The target was the SUMO protein Smt3 from Cladophialophora.

Target sequence: MDDTPAHPDGEGAQQGDVTSRRISIVVKDGHNEVHFKVKGTTKLAKVMDRFCESQGKNPATVRFGIDGERIRPDQTPDDLDMEDGDIIEMTEEQIGGCEQ

Starting nanobody, numbered sequentially rather than by an antibody scheme: QVQLVESGGGLVQAGGSLRLSCAASGSVSKILAAGWYRQAPGKQREVVATSYGNGNTDYADSVKGRFTISRDNDKNTVDLQMNNLKPEDTADYYCRALIRIGRYPMDEYWGQGTQVTVSS

The two are predicted to dock like this:
């Protein structure tokens, strides 16, 4: 039975006071960039959807990546160890036929 | 700071019209996208109309042909013209906008809502 909280004083913090970190992310499509402030636990679908909305892009015709790796909508910044200023790149379905 | 303020709601008979207006006040640098949502009692909030950043618009199937969203970027307003209203359109209507203020990150803003009641 633990109806009394832990030690009363030396630490006033409660479990309810812990929050996820917040970071700034930049999304670019080669012409435009938009900055987002999100929690490390925010699903990146939110970022992707809002970027598409702000640019008038159909989400089905684009993809998002970081460092060349495709991002899934269910991933979070914490899942990808992202930091402030990290860049997500949006690209159209097909841009060119050859790689360098 | 930015506030969205809705107006134009009220009581109207079925078949009537209302025009909702949403004004963004404060230091708005750019409205990146905007839309209208509604929530009837006991139901989830749903999108009614969206004005995308490129100027395209989209509507819920239940309101296509009856509702028109428009934006005035000079006045920072987003309006919803609602024609041929039906009792099923009764709800609280909310304005939502994606707004950038200066060099700050883009963020989402919601209004407080305006009630629309359509009587038979």
């Amino acid at each position: 039975m633990d109806d009394t909280p832990a030690h009363p004083d030396g630490e006033g913090a409660q479990q309810g006071d812990v929050t996820s970190r917040r970071i700034s992310i930049v999304v670019k499509d080669g012409h435009n960039e938009v900055h987002f402030k999100v929690k490390g636990t925010t699903k990146l679908a939110k970022v992707m959807d809002r970027f598409c909305e702000s640019q008038g892009k159909n989400p089905a015709t684009v993809r998002f990546g970081i460092d060349g790796e495709r991002i899934r909508p269910d991933q979070t910044p914490d899942d990808l160890d992202m930091e402030d200023g990290d860049i997500i790149e949006m690209t159209e379905e097909q841009i060119g036929g050859c790689e360098q | 700071q930015v506030q969205l303020v809705e107006s134009g709601g009220g009581l109207v008979q079925a078949g009537g019209s209302l025009r909702l207006s949403c004004a963004a006040s404060g230091s708005v640098s750019k409205i990146l996208a905007a839309g209208w949502y509604r929530q009837a009692p006991g139901k989830q909030r749903e999108v009614v109309a969206t004005s995308y950043g490129n100027g395209n618009t989209d509507y819920a199937d239940s309101v296509k042909g009856r509702f028109t969203i428009s934006r005035d970027n000079d006045k920072n307003t987003v309006d919803l013209q609602m024609n041929n209203l039906k009792p099923e359109d009764t709800a609280d209507y909310y304005c939502r906008a994606l707004i950038r203020i200066g060099r700050y990150p883009m963020d989402e803003y919601w209004g407080q809502g305006t009630q629309v009641t359509v009587s038979s």

Every structure and outcome here was computed, and none was checked by experiment.

The first step put phenylalanine in place of Tyr52, in the nanobody's CDR2, and the ranking was essentially unchanged. Both rings rested against the target's Glu53, in a helix, and Gly56, in the loop just beyond it. That suggested the tyrosine hydroxyl added little. The starting design remained the incumbent.

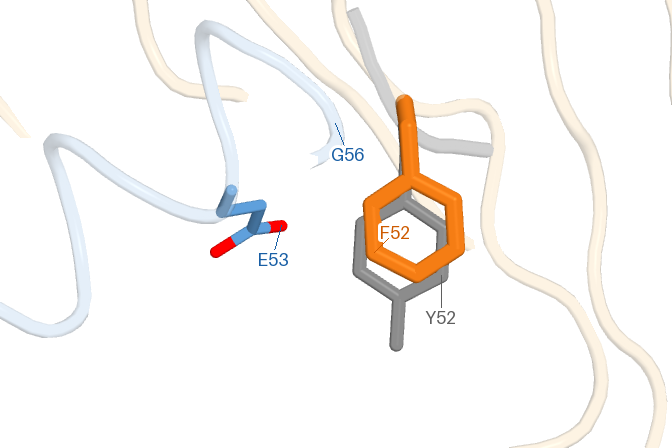
Phenylalanine in place of Tyr52 beside the target's Glu53 and Gly56, with the old side chain gray, the new one orange and target residues blue. Throughout, dashed lines are the polar contacts of just the one model drawn; the discussion ignores those that don't recur across predictions.

Tyrosine in place of Leu98, in CDR3, ranked lower and was dropped. The leucine had lain against Arg50 and Glu53 of the target helix, whose long side chains offer nonpolar surface below their charged tips. The variant could not be placed reliably on the target, perhaps because a rigid ring was too bulky for that space.

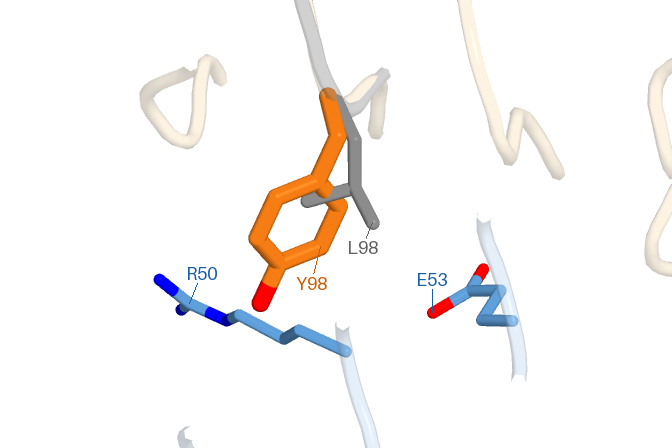
Tyrosine in place of Leu98 near the target's Arg50 and Glu53, with the variant overlaid on the earlier design's pose.

Phenylalanine in place of Leu32, in CDR1, together with isoleucine in place of Leu98, came out behind in the prediction. The original leucines had covered the target's Ser54 and its Arg50 and Glu53, respectively. No dependable binding mode emerged, and either the larger ring or the altered branching could have been responsible. Neither mutation was kept.

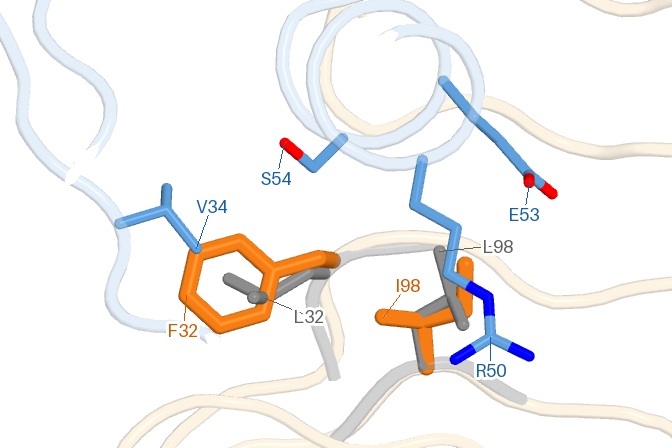
Phenylalanine in place of Leu32 and isoleucine in place of Leu98, overlaid on the earlier pose near the target's Val34, Arg50, Glu53 and Ser54.

The next step paired isoleucine in place of Leu98 with glutamate in place of Met106, both in CDR3, and the predicted effect was negative. Met106 had nestled against the target's Val34, Phe36 and Arg50 while making a backbone hydrogen bond to its His35. The variant's position on the target was uncertain. Burying a charge beside valine and phenylalanine is usually costly, but the isoleucine may have contributed too, and both were discarded.

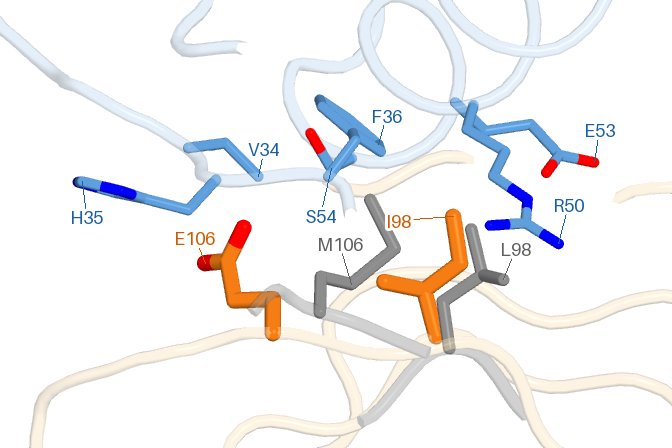
Glutamate in place of Met106 and isoleucine in place of Leu98, with the target's Val34, His35, Phe36, Arg50, Glu53 and Ser54.

Valine in place of Pro105, in CDR3, ranked higher and became the incumbent. Proline had leaned on the target's His35, Phe36 and Lys37, whereas valine only grazed His35. The gain appeared next door, where the nanobody's Tyr104 now lay against Glu33 and His35 of the target strand and formed a backbone hydrogen bond with His35. Removing proline's constraint may have let the loop settle along that strand.

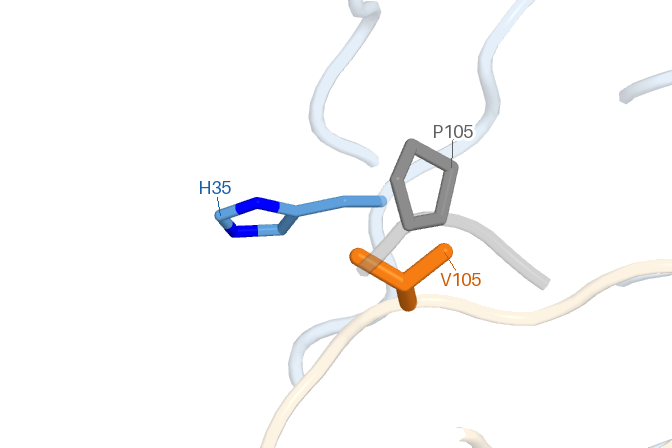
Valine in place of Pro105 near the target's His35, with the old binder overlaid on the new pose.

Serine in place of Leu32 came out ahead in the prediction and was carried forward alongside Val105. Both residues sat against the target's Ser54, so the contacts did not explain the gain. Possibly a small polar group suited that polar neighbour better than a bulky hydrocarbon did.

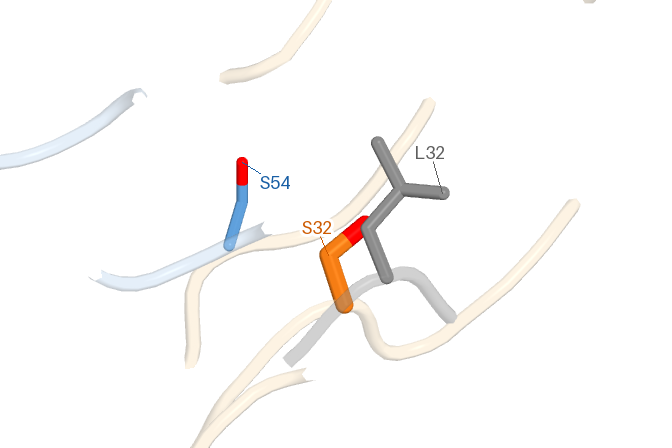
Serine in place of Leu32 next to the target's Ser54.

With asparagine in place of Ser32, the design ranked lower. Asparagine also met the target's Ser54, leaving no lost contact to blame. Polarity alone was apparently not enough, and serine's small size may have mattered. The incumbent kept Ser32.

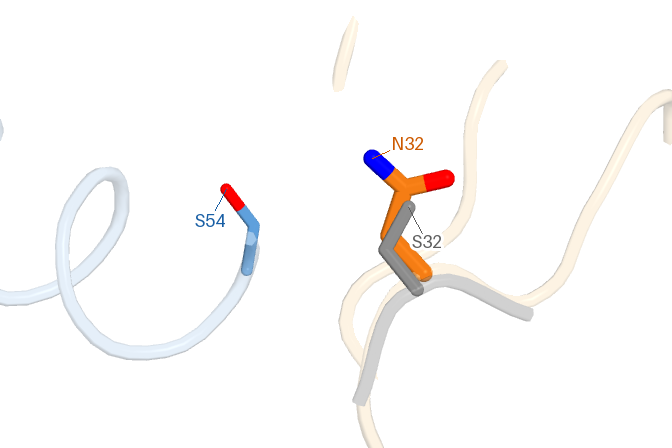
Asparagine in place of Ser32 next to the target's Ser54.

Threonine in place of Tyr104, in CDR3, came out far behind in the prediction. It retained the backbone hydrogen bond and side-chain contact with the target's His35 but no longer reached Glu33, and the nanobody's Met106 lost touch with the target's Arg50. The broad ring probably covered the strand in a way a short side chain could not, so tyrosine stayed.

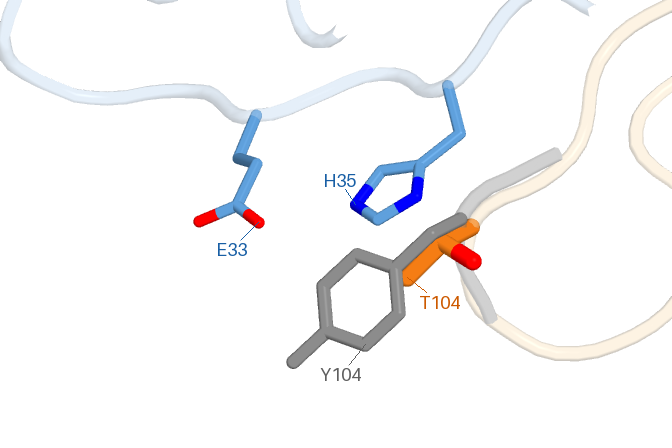
Threonine in place of Tyr104 beside the target's Glu33 and His35.

Alanine in place of Arg96 and glutamine in place of Glu108, at opposite ends of CDR3, had a strongly negative predicted effect. Arg96 had formed a salt bridge with the target's Glu53, despite lying near the like-charged Arg50, and Glu108 had formed one with Arg50 itself. With both charges gone, the modelled complex was unreliable. Charge pairing with the helix seemed important, though this step could not separate the mutations. Both were rejected.

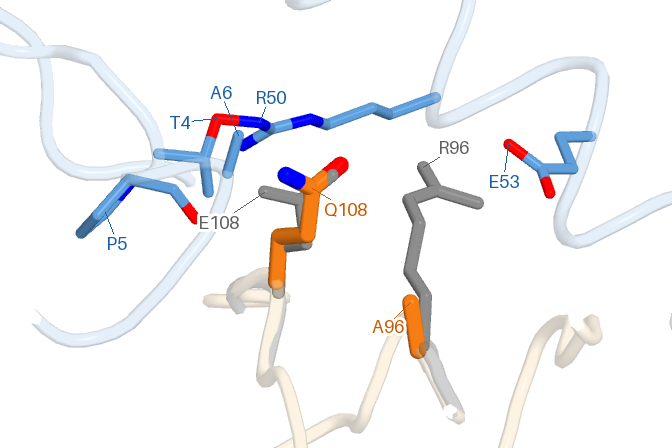
Alanine in place of Arg96 and glutamine in place of Glu108, overlaid on the earlier pose near the target's Arg50 and Glu53.

Tyrosine in place of Val105 came out about level with the incumbent. Where valine had only brushed the target's His35, tyrosine rested on His35 and Lys37 and made a hydrogen bond to Ser24. There was evidently room for a ring, but the extra contacts brought no predicted benefit, and valine was retained.

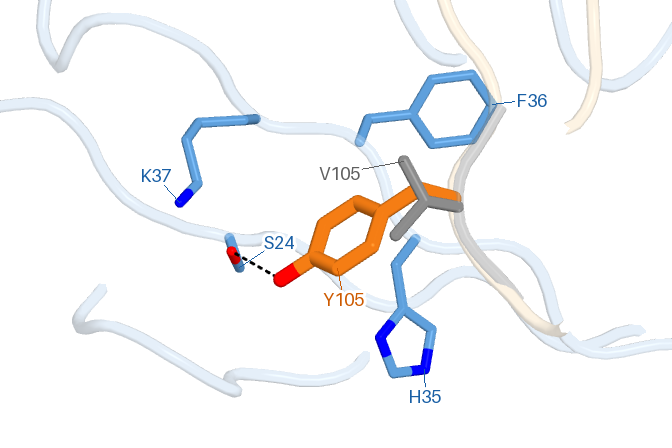
Tyrosine in place of Val105 with the target's Ser24, His35, Phe36 and Lys37.

Threonine in place of Ser32, combined with aspartate in place of Tyr52, ranked lower and was set aside. Threonine made only faint contact with the target's Ser54, while aspartate kept Gly56 but lost Glu53. The nanobody's Asn54 gained a hydrogen bond to the backbone of the target's Gln55, and Met106 slipped off Arg50. Trading a ring for a negative charge near Glu53 was a plausible cause, but the threonine could not be cleared.

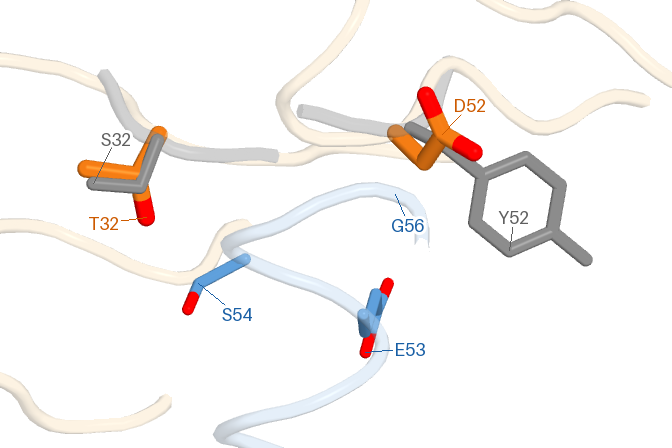
Aspartate in place of Tyr52 and threonine in place of Ser32, near the target's Glu53, Ser54 and Gly56.

Serine in place of Val105 was expected to hurt, so valine stayed. Each made only glancing contact with the target's His35, which left the difference unexplained. Valine and tyrosine both favor extended backbone conformations, so they may have supported this stretch of CDR3 better than serine or the original proline.

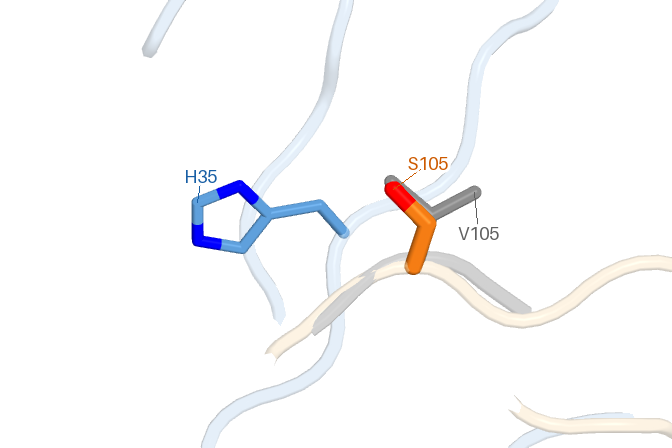
Serine in place of Val105 near the target's His35.

Tyrosine in place of Met106 ranked much lower and was not kept. In the incumbent, methionine reached between the target's strand and helix, touching Val34, Phe36, Arg50 and Ser54, with its backbone bonded to His35. The tyrosine variant found no convincing placement. A flexible, nonpolar chain probably fitted this groove in a way that neither a stiff ring nor the earlier glutamate could.

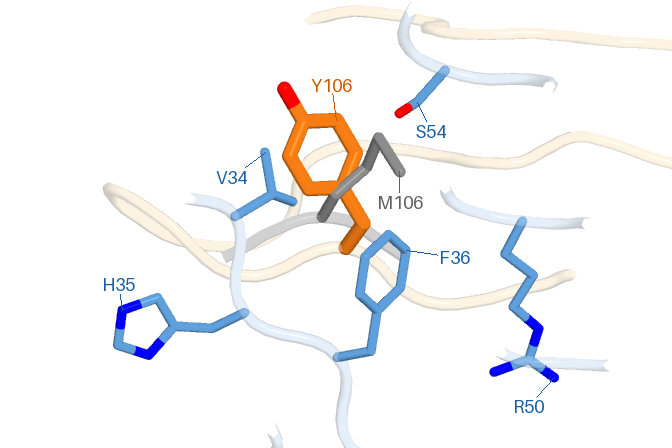
Tyrosine in place of Met106 among the target's Val34, His35, Phe36, Arg50 and Ser54.

For leucine in place of Asp107, in CDR3, the predicted effect was negative. Aspartate had sat just within reach of the target's Arg50, while leucine made no consistent contact with the target. Even a loosely placed negative charge may have helped attract that arginine, and the incumbent held on to it.

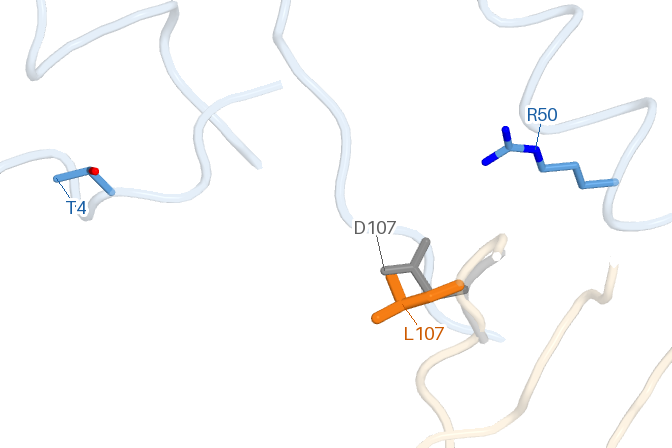
Leucine in place of Asp107 with the target's Thr4 and Arg50.

Isoleucine in place of Glu108 fell far behind in the prediction and was discarded. Glutamate had both lain along the target's Arg50 and formed a salt bridge with it, and the variant could not be positioned with any certainty. Since Arg96 was intact this time, replacing Glu108 alone was enough for a large loss, most likely because a hydrocarbon could not pair with the arginine's charge.

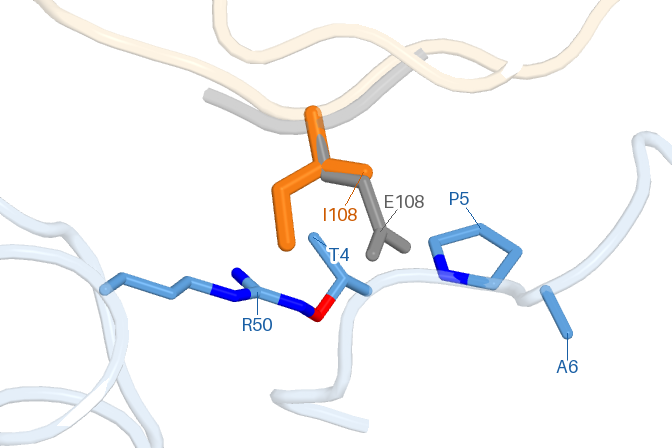
Isoleucine in place of Glu108, overlaid on the earlier pose near the target's Thr4, Pro5, Ala6 and Arg50.

Serine in place of the nanobody's Thr50, in CDR2, together with leucine in place of Arg100, in CDR3, was expected to help, and both entered the incumbent. Thr50 had skimmed the target's Glu53, and Arg100 had made a hydrogen bond to the backbone of its Glu33. Neither replacement kept a steady hold on the target, and Met106 lost its contact with Arg50. The contacts therefore did not account for the gain, and neither mutation could be credited alone.

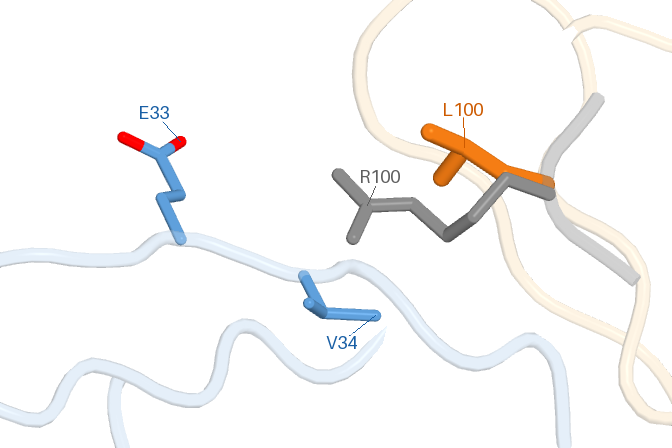
Leucine in place of Arg100 near the target's Glu33 and Val34.

Isoleucine in place of Leu98, this time with leucine in place of Val105, ranked lower, and the incumbent stood. Isoleucine stayed on the target's Arg50 but lost Glu53. Leu105 lightly touched the target's His35 and Lys37, and the nanobody's Ser32 regained contact with Ser54. Isoleucine's branching close to the backbone may have fitted the helix less well. Every variant carrying it had come out behind, although it was never tried alone.

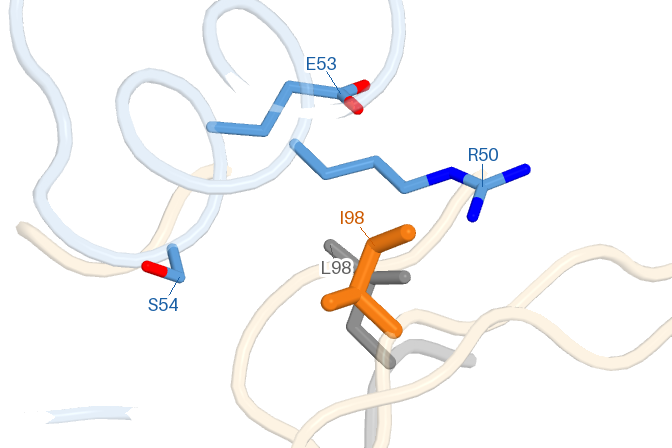
Isoleucine in place of Leu98 beside the target's Arg50, Glu53 and Ser54.

The best design overall carried serine in place of Leu32, serine in place of Thr50, leucine in place of Arg100 and valine in place of Pro105. It ranked far higher than the start, and its interface was predicted with confidence.

Final nanobody: QVQLVESGGGLVQAGGSLRLSCAASGSVSKISAAGWYRQAPGKQREVVASSYGNGNTDYADSVKGRFTISRDNDKNTVDLQMNNLKPEDTADYYCRALILIGRYVMDEYWGQGTQVTVSS

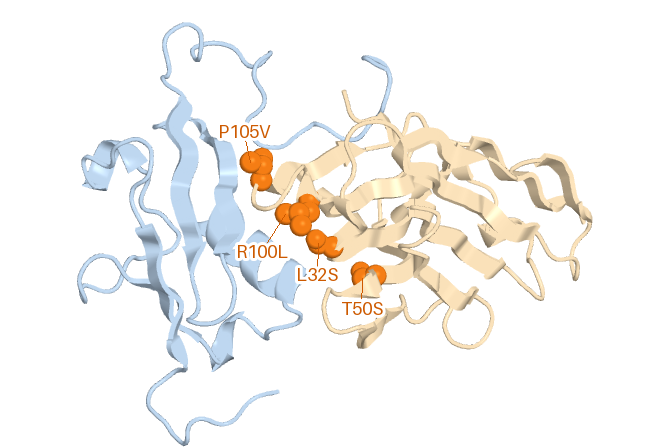
The whole final complex, with the target pale blue, the nanobody pale orange and the side chains that differ from the start as orange spheres.

On the target's helix, the predictions favored complementary charges with close packing around them. In the final model, the nanobody's Glu108 and Asp107 formed salt bridges with the target's Arg50, its Arg96 paired with Glu53, and Leu98 lay across both target residues. The nanobody's Ala33 and an aromatic ring at position 52, where tyrosine and phenylalanine did about equally well, also covered Glu53. Its Gly53 and Asn54 added hydrogen bonds to the backbone of the target's Glu53 and Gly56, respectively.

Along the target's strand, the predictions favored backbone hydrogen bonds to His35 from nanobody positions 104 and 106, with a large ring at 104 over Glu33 and His35 and a flexible methionine at 106 against Val34, Phe36 and Ser54. Valine or tyrosine suited nanobody position 105, and a small serine suited position 32.

The changes to avoid, by these predictions, were removing the negative charge at nanobody position 107 or especially 108, putting tyrosine at 98 or 106, shrinking Tyr104, and using proline or serine at 105. More contact was not automatically better, since none of the four retained mutations made substantial contact with the target in the final model.